The binder covers a stretch of a Microbacterium glutaminase that is rich in arginines. Most of this surface is helical, with a strand and a loop bearing tryptophan, proline and phenylalanine completing it, so it offers both charged partners and nonpolar patches.

Target sequence: MEDLPTLLRETRERLAAVPRARLGEVRGPGRIRRLFGGRPVIAPADKVWHLGVLLVGEADVWATGTVLRAEREVIRGYSAESQRERAVIRGMAFRGGFATGETFHVEWSPIDVERITSGGSSGPVTWDGERLMLRWSPAGFLTPLADYLDERIRLAQG

Starting minibinder, 65 residues: SEKKRLRRLFMKLQDEALEVMFDKGVKKEEVDAQLATKGKAFQKSGYSQKGVDALKAFVEKYKAQ

Predicted starting complex, target first:
């Protein structure tokens, strides 16, 4: 039976020289600050390696969400609501401390390693018998997790 | 093997496609749907160069907008 903590430890070791990106964490103003005009920000959080559908941190792992680049918010000039919404999110990251043009990840979901170790599933990670499997493609295909990690590590190492 | 090489190329292009689509304001649900279509085509082609080329063309089309 494969062991997820072992696969993750080996993955982190193989990526030790590879630069990491950052999670972005929404930090809202508390209710008191909101009353005085405070606005939410997206602050830099955990450093992660982005391995396709996985975000692997030093101790934790997440399923990916949205990837954007931080940018100073522009007040107008948007022709579509989705462009306005994105500009707000990018501005939240800029106000939260990301550098202009820095990549950040949002809407990520924690993967429960202990649940998986106990035979359960979490996010894109599940079991096929004694083998860990990953839903690696948006098409929903399952592939052996160890193979997926090997391919992503090789890609990241160049 | 050639099949493993093509899968890695496809993965690289998926990452590029994600970044370009998110940069253009595409919502995650649509990004996932678009890449699911390309992934199904890649599988149907037998994980071939043709499937990799189709995703590459898709990425280039988005960059041109």

Every structure here is computed, as is every gain or loss in binding, and none has been checked by experiment.

At the start, binder helix 1 places D15, E19 and D23 against target R152, R69 and R90, respectively, while helix 2 reaches the target loop around P138 and F141. Each design edits the template, meaning the best design so far, and is compared with it. Residues belong to the binder unless marked as the target's.

## Design 1: F22V

F22, on helix 1, rests against target T66 and V67. Replacing it with valine is predicted to diminish binding sharply. The binder has no reliable placement afterward, perhaps because a short, branched side chain cannot fill the ring's space and suits a helix less well.

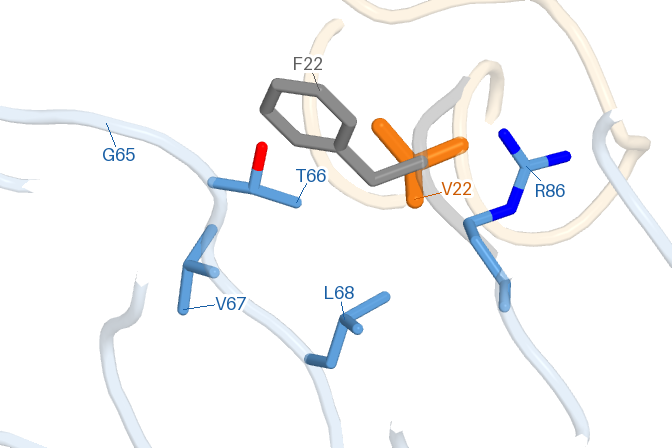
F22V near target T66, V67 and R86, with the old side chain in gray, the new one in orange and target residues in blue. Throughout, dashed lines are the polar contacts of just the one model drawn; the description keeps to bonds found in a majority of the models.

## Design 2: Q43L

Q43 lies on helix 2, against target F141. Leucine here is predicted to be neutral, and the template keeps glutamine. L43 meets the same ring, suggesting that either side chain supplies enough surface for this contact.

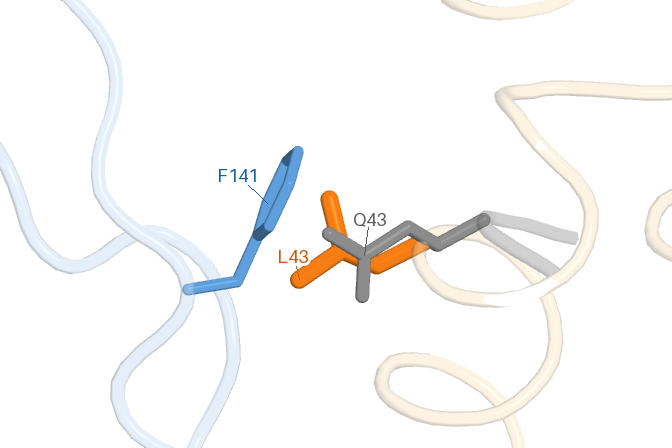
Q43L beside target F141.

## Design 3: Q14H/K24H

Both edits fall on helix 1, where Q14 grazes target W136 and R152 and K24 has a backbone hydrogen bond to target R86. Predicted affinity is lower, so the pair is dropped. The modelled complex is too uncertain to show which histidine is responsible.

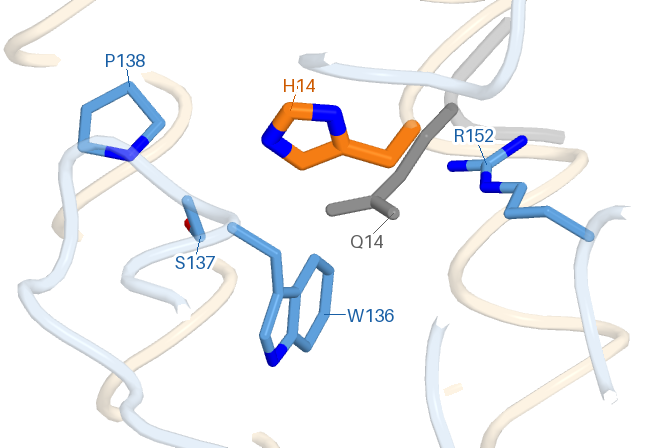
Q14H with target W136, S137, P138 and R152.

## Design 4: G39Y/K44E/V52A

G39 on helix 2 only brushes target F141, while K44 on the same helix and V52 on helix 3 make no lasting target contact. Together the edits are predicted to boost binding, and this design becomes the template. Y39 now lies against target W136 and F141, whereas E44 and A52 stay off the interface. An aromatic ring filling the space beside two others is the likeliest explanation, though the tyrosine is not tested alone.

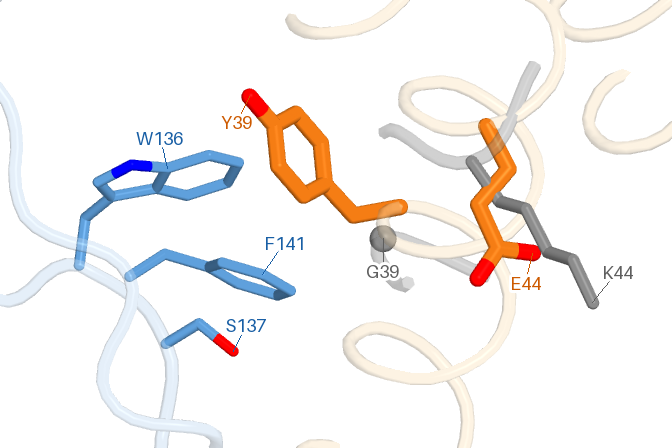
G39Y and K44E, shown with target W136, S137 and F141.

## Design 5: E19K/F22I/D23N

E19 and D23 form salt bridges with target R69 and R90, and F22 covers target T66 and V67. The combination is predicted to be strongly deleterious. No dependable pose emerges. Reversing one negative charge and removing another probably costs much of the attraction to the arginines, and isoleucine may also fit poorly.

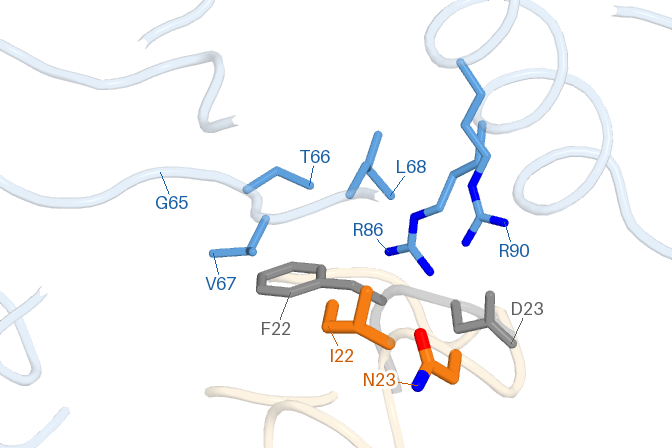
F22I and D23N near target T66, V67, R86 and R90.

## Design 6: F22L/K38L

Leucine replaces both F22, which sits on target T66 and V67, and K38, a helix 2 residue with no stable target partner. This is predicted to diminish binding, and the template stands. L22 has a backbone hydrogen bond to target R86 but lacks the ring's packing. Nearby, V26 loses its backbone hydrogen bond to target R86, K27 its salt bridge with target E85, and K28 its contact with target G65. The segment after helix 1 appears to loosen in this design.

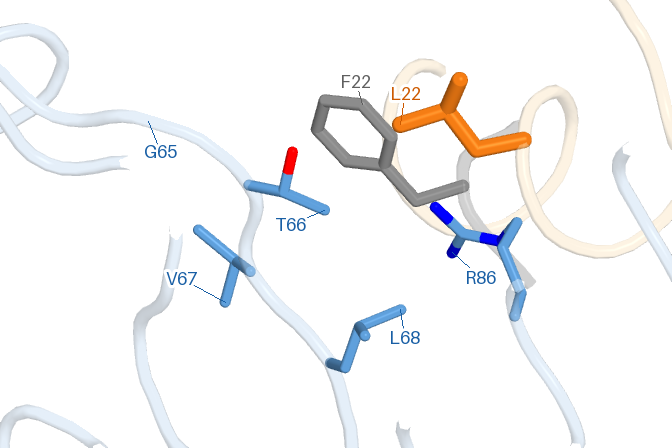
F22L among target G65, T66, V67 and R86.

## Design 7: K28I

K28, at the start of helix 2, leans on target G65. With isoleucine there, predicted affinity is far lower. The binder's position becomes uncertain, so the cause can only be inferred: a stiff, branched side chain may not fit where flexible lysine does.

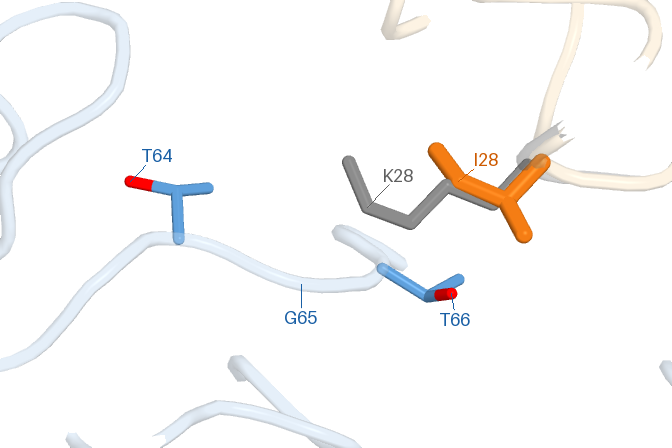
K28I overlaid on the template's pose, with target T64, G65 and T66.

## Design 8: D15Y/A33R/Y39Q

D15 pairs with target R152; on helix 2, A33 skims target P138 and Y39 contacts target W136 and F141. The edits are predicted to be highly damaging, and no credible complex results. Losing a salt bridge and an aromatic contact together could explain this, as could adding arginine near a positive surface.

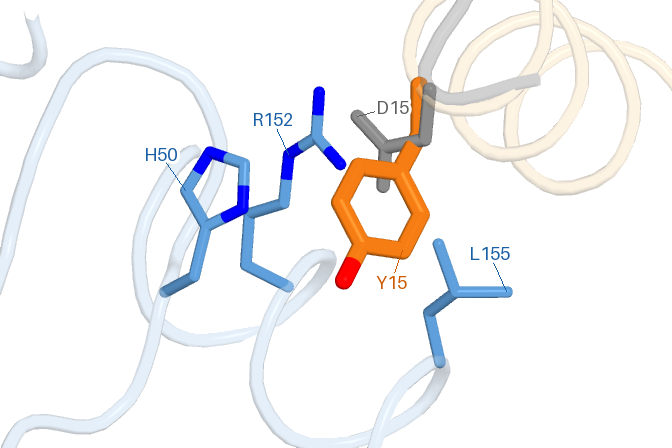
D15Y superposed on the template's pose, near target H50, R152 and L155.

## Design 9: L18K/F22L

L18 on helix 1 has no consistent target contact, while F22 touches target T66 and V67. The pair is predicted to be deleterious and is not kept. L22 rests on target R86, and D23 gains a salt bridge with that arginine and a backbone hydrogen bond to target Q83. However, V26, K27 and K28 again lose their contacts. Those losses may outweigh the gains, or lysine at 18 may disturb the binder's own packing.

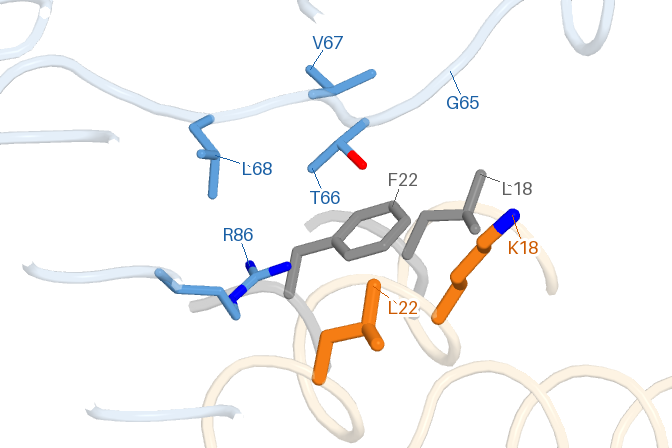
F22L and L18K with target T66, V67 and R86.

## Design 10: D15W/K24N

D15 holds the salt bridge to target R152, and in this template K24 lightly touches target Q83. Predicted affinity is much lower after the edits. No pose can be trusted, but a bulky, uncharged tryptophan could not preserve the ion pair, making it the likelier cause.

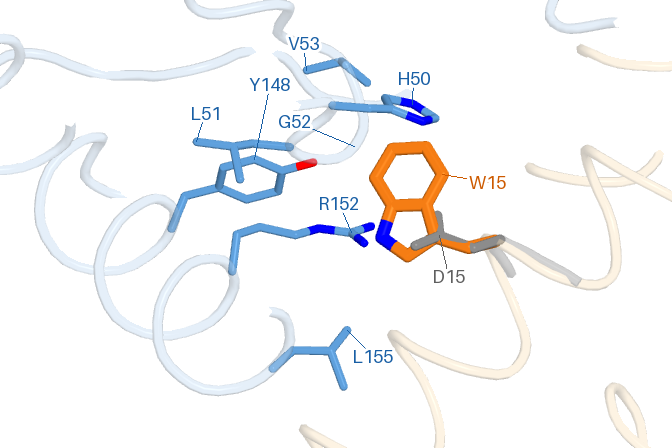
D15W placed on the template's pose, among target H50, Y148, R152 and L155.

## Design 11: F22L/K28Q

F22 and K28 cover adjoining target residues, G65 through V67. Editing both is predicted to diminish binding greatly. The binding mode is unresolved. Since designs 6 and 9 keep a defined pose with L22, the loss of K28 plausibly adds to the harm.

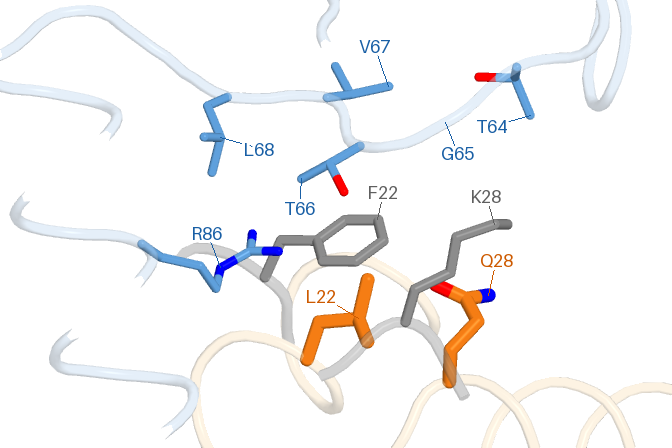
F22L and K28Q beside target T64 through L68 and R86.

## Design 12: Q14L/K27P/K28Q

Q14 is at the fringe of target W136 and R152, loop residue K27 pairs with target E85, and K28 meets target G65. This set is predicted to be severely damaging, and it leaves no convincing pose. Proline removes a charge and restricts the backbone, which may distort the turn between the helices, but K28Q is also a suspect.

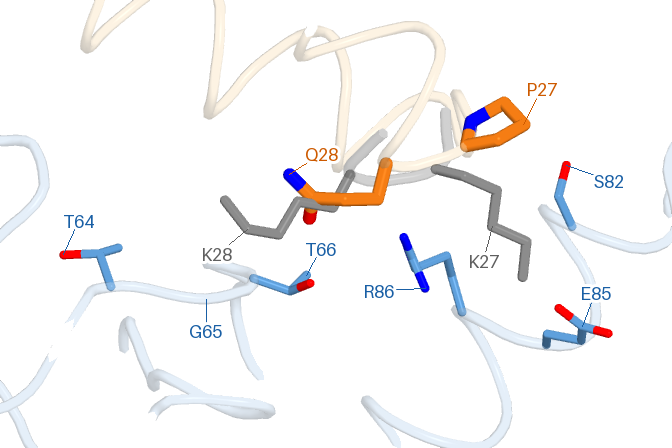
K27P and K28Q overlaid on the template's pose, with target G65, E85 and R86.

## Design 13: F22V/K28Q

Valine takes the place of F22 at target T66 and V67, and glutamine that of K28 at target G65. The result is a far lower predicted affinity, without a settled placement. F22V is already strongly unfavorable alone in design 1, so this says little about glutamine.

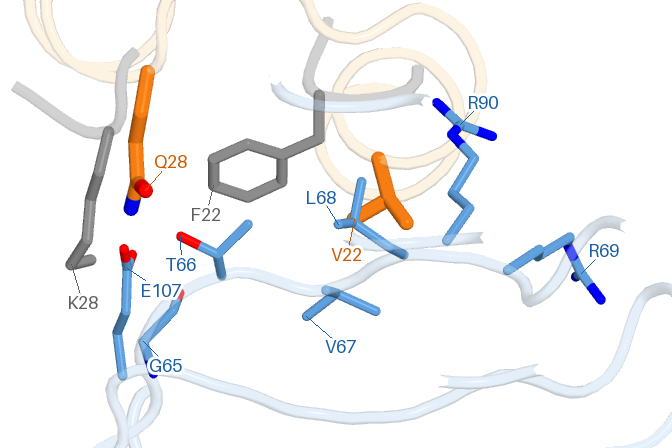
F22V and K28Q on the template's pose, near target G65 through R69.

## Design 14: M11R/D23E/K27P

M11 on helix 1 nestles among target Y148, E151 and R152, while D23 and K27 pair with target R90 and E85. The edits are predicted to be very deleterious. There is no reliable structure to inspect. Arginine at 11 would bring positive charge close to target R152, although the longer acid or the proline could matter as much.

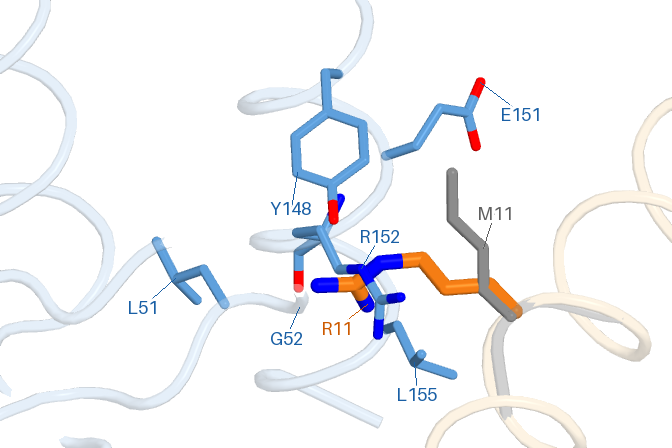
M11R superposed on the template's pose, with target Y148, E151 and R152.

## Design 15: D15E/D23A

These aspartates form salt bridges with target R152 and R90. Lengthening the first and trimming the second is predicted to diminish binding substantially. The binder finds no clear position. Alanine cannot pair with arginine, and glutamate may put its charge too far out; the two effects cannot be separated here.

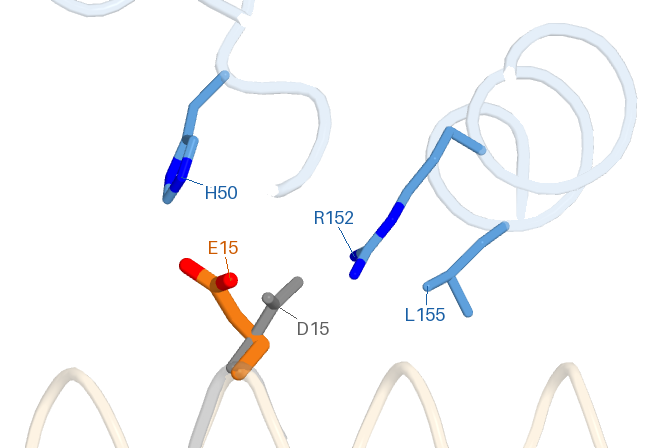
D15E laid over the template's pose, near target H50, R152 and L155.

## Design 16: F22A/K24N/K28F

F22 contacts target T66 and V67, K24 grazes target Q83, and K28 lies against target G65. Predicted affinity is markedly lower, with no well-defined complex. Alanine probably leaves a gap at 22, while phenylalanine may crowd the space at 28.

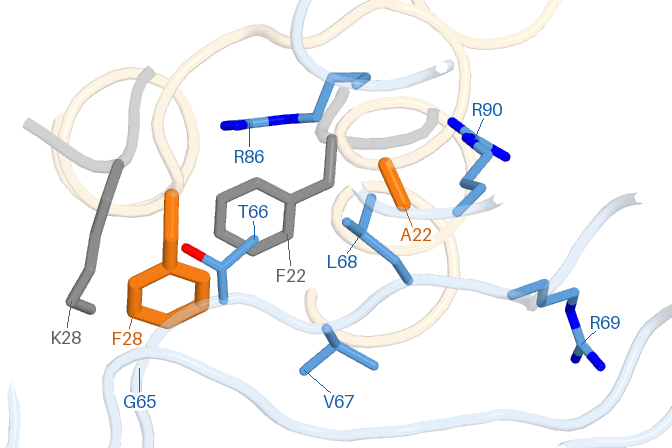
F22A and K28F overlaid on the template's pose, with target G65, T66, V67 and R86.

## Design 17: R7N

R7, early in helix 1, makes only glancing contact with target T143. Asparagine is predicted to be beneficial, and the edit enters the template. N7 just reaches target E151, and K4 gains a salt bridge with that glutamate, while G25 loses a backbone hydrogen bond to target S82. The benefit may be indirect: removing a long, positive side chain could ease repulsion from the arginine-rich target and let K4 approach.

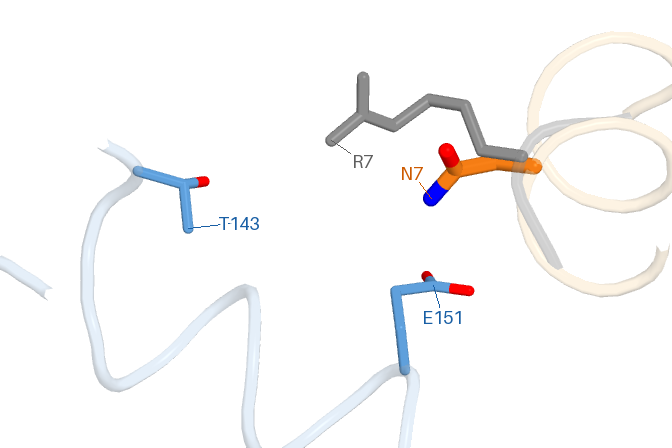
R7N with target T143 and E151.

## Design 18: F22L/F58L

F22 rests on target T66 and V67 and here also has a backbone hydrogen bond to target R86. F58 on helix 3 has no persistent target contact. The pair is predicted to be advantageous, and both edits are carried forward. L22 lies against target R86, and D23 adds a salt bridge to target R86 and a backbone hydrogen bond to target Q83. The salt bridges from K4 to target E151 and from K27 to target E85 disappear, as does a contact between L18 and target V67.

Design 9 gains the same contacts yet has lower predicted affinity than its template, so they do not explain the result alone. F58L may let the helices settle differently around L22, or the presence of N7 may matter.

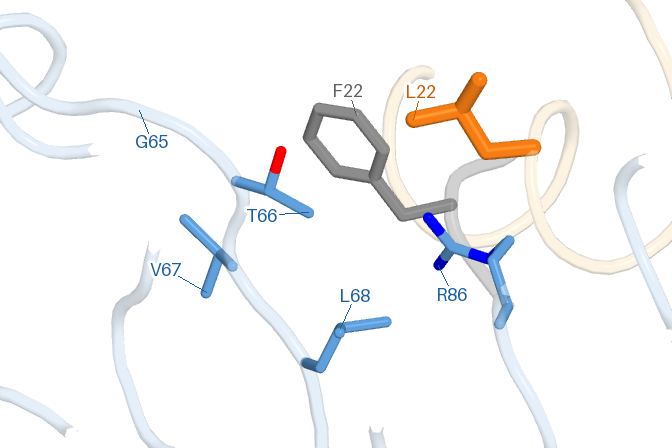
F22L alongside target T66, V67, L68 and R86.

## Design 19: L22E

L22 sits against target R86. Glutamate in its place is predicted to be strongly damaging, so leucine stays. E22 makes a backbone hydrogen bond to target R86 but no salt bridge. K24 gains a backbone hydrogen bond to target Q83, while D23 loses its links to target Q83 and R86, and R8 leaves target L155. Position 22 seems to need nonpolar bulk, with the neighboring D23 better placed to meet the arginine's charge.

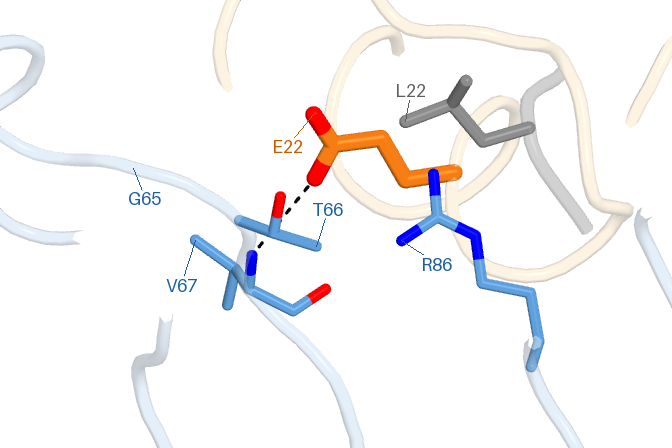
L22E near target G65, T66, V67 and R86.

## The resulting binder

Design 18 is the best overall. It carries R7N/F22L/G39Y/K44E/V52A/F58L, its modelled interface is confident, and its predicted affinity is far higher than that of the start.

Final sequence: SEKKRLNRLFMKLQDEALEVMLDKGVKKEEVDAQLATKYKAFQESGYSQKGADALKALVEKYKAQ

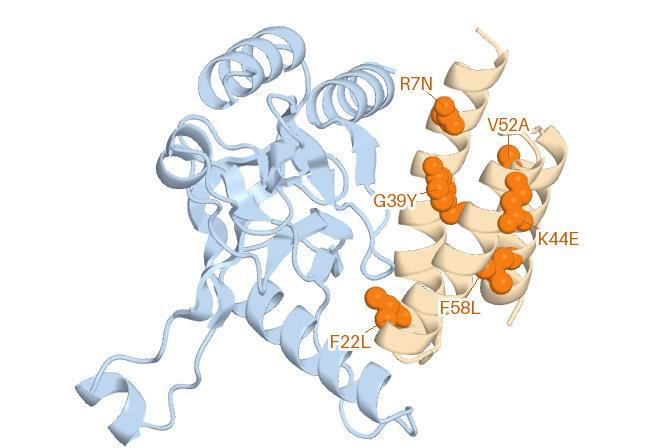
The whole final complex, with the target in pale blue, the binder in pale orange and side chains that differ from the start as orange spheres.

## What this target wants

The predictions favor a row of acids on helix 1 facing the target's arginines: D15 with target R152, E19 with target R69, and D23 with target R86 and R90. Every design that alters one of these fares much worse, even when the charge is kept, though each contains several edits.

Packing supports the salt bridges. M11 fits among target Y148, E151 and R152, R8 and K12 lie on target L155, and R8 also pairs with target E151. On helix 2, D32 meets target P138, and an aromatic ring at 39 appears to suit target W136 and F141. Position 22 favors a sizable nonpolar side chain, either phenylalanine or leucine, with leucine coming out ahead only alongside N7 and L58. At the edge, asparagine is preferred to arginine at 7.

The predictions argue against small, β-branched or acidic residues at 22 and, less directly, against proline at 27 or arginine at 11. They also favor keeping K28: it is not among the final design's main contacts, but every design that replaces it has far lower predicted affinity.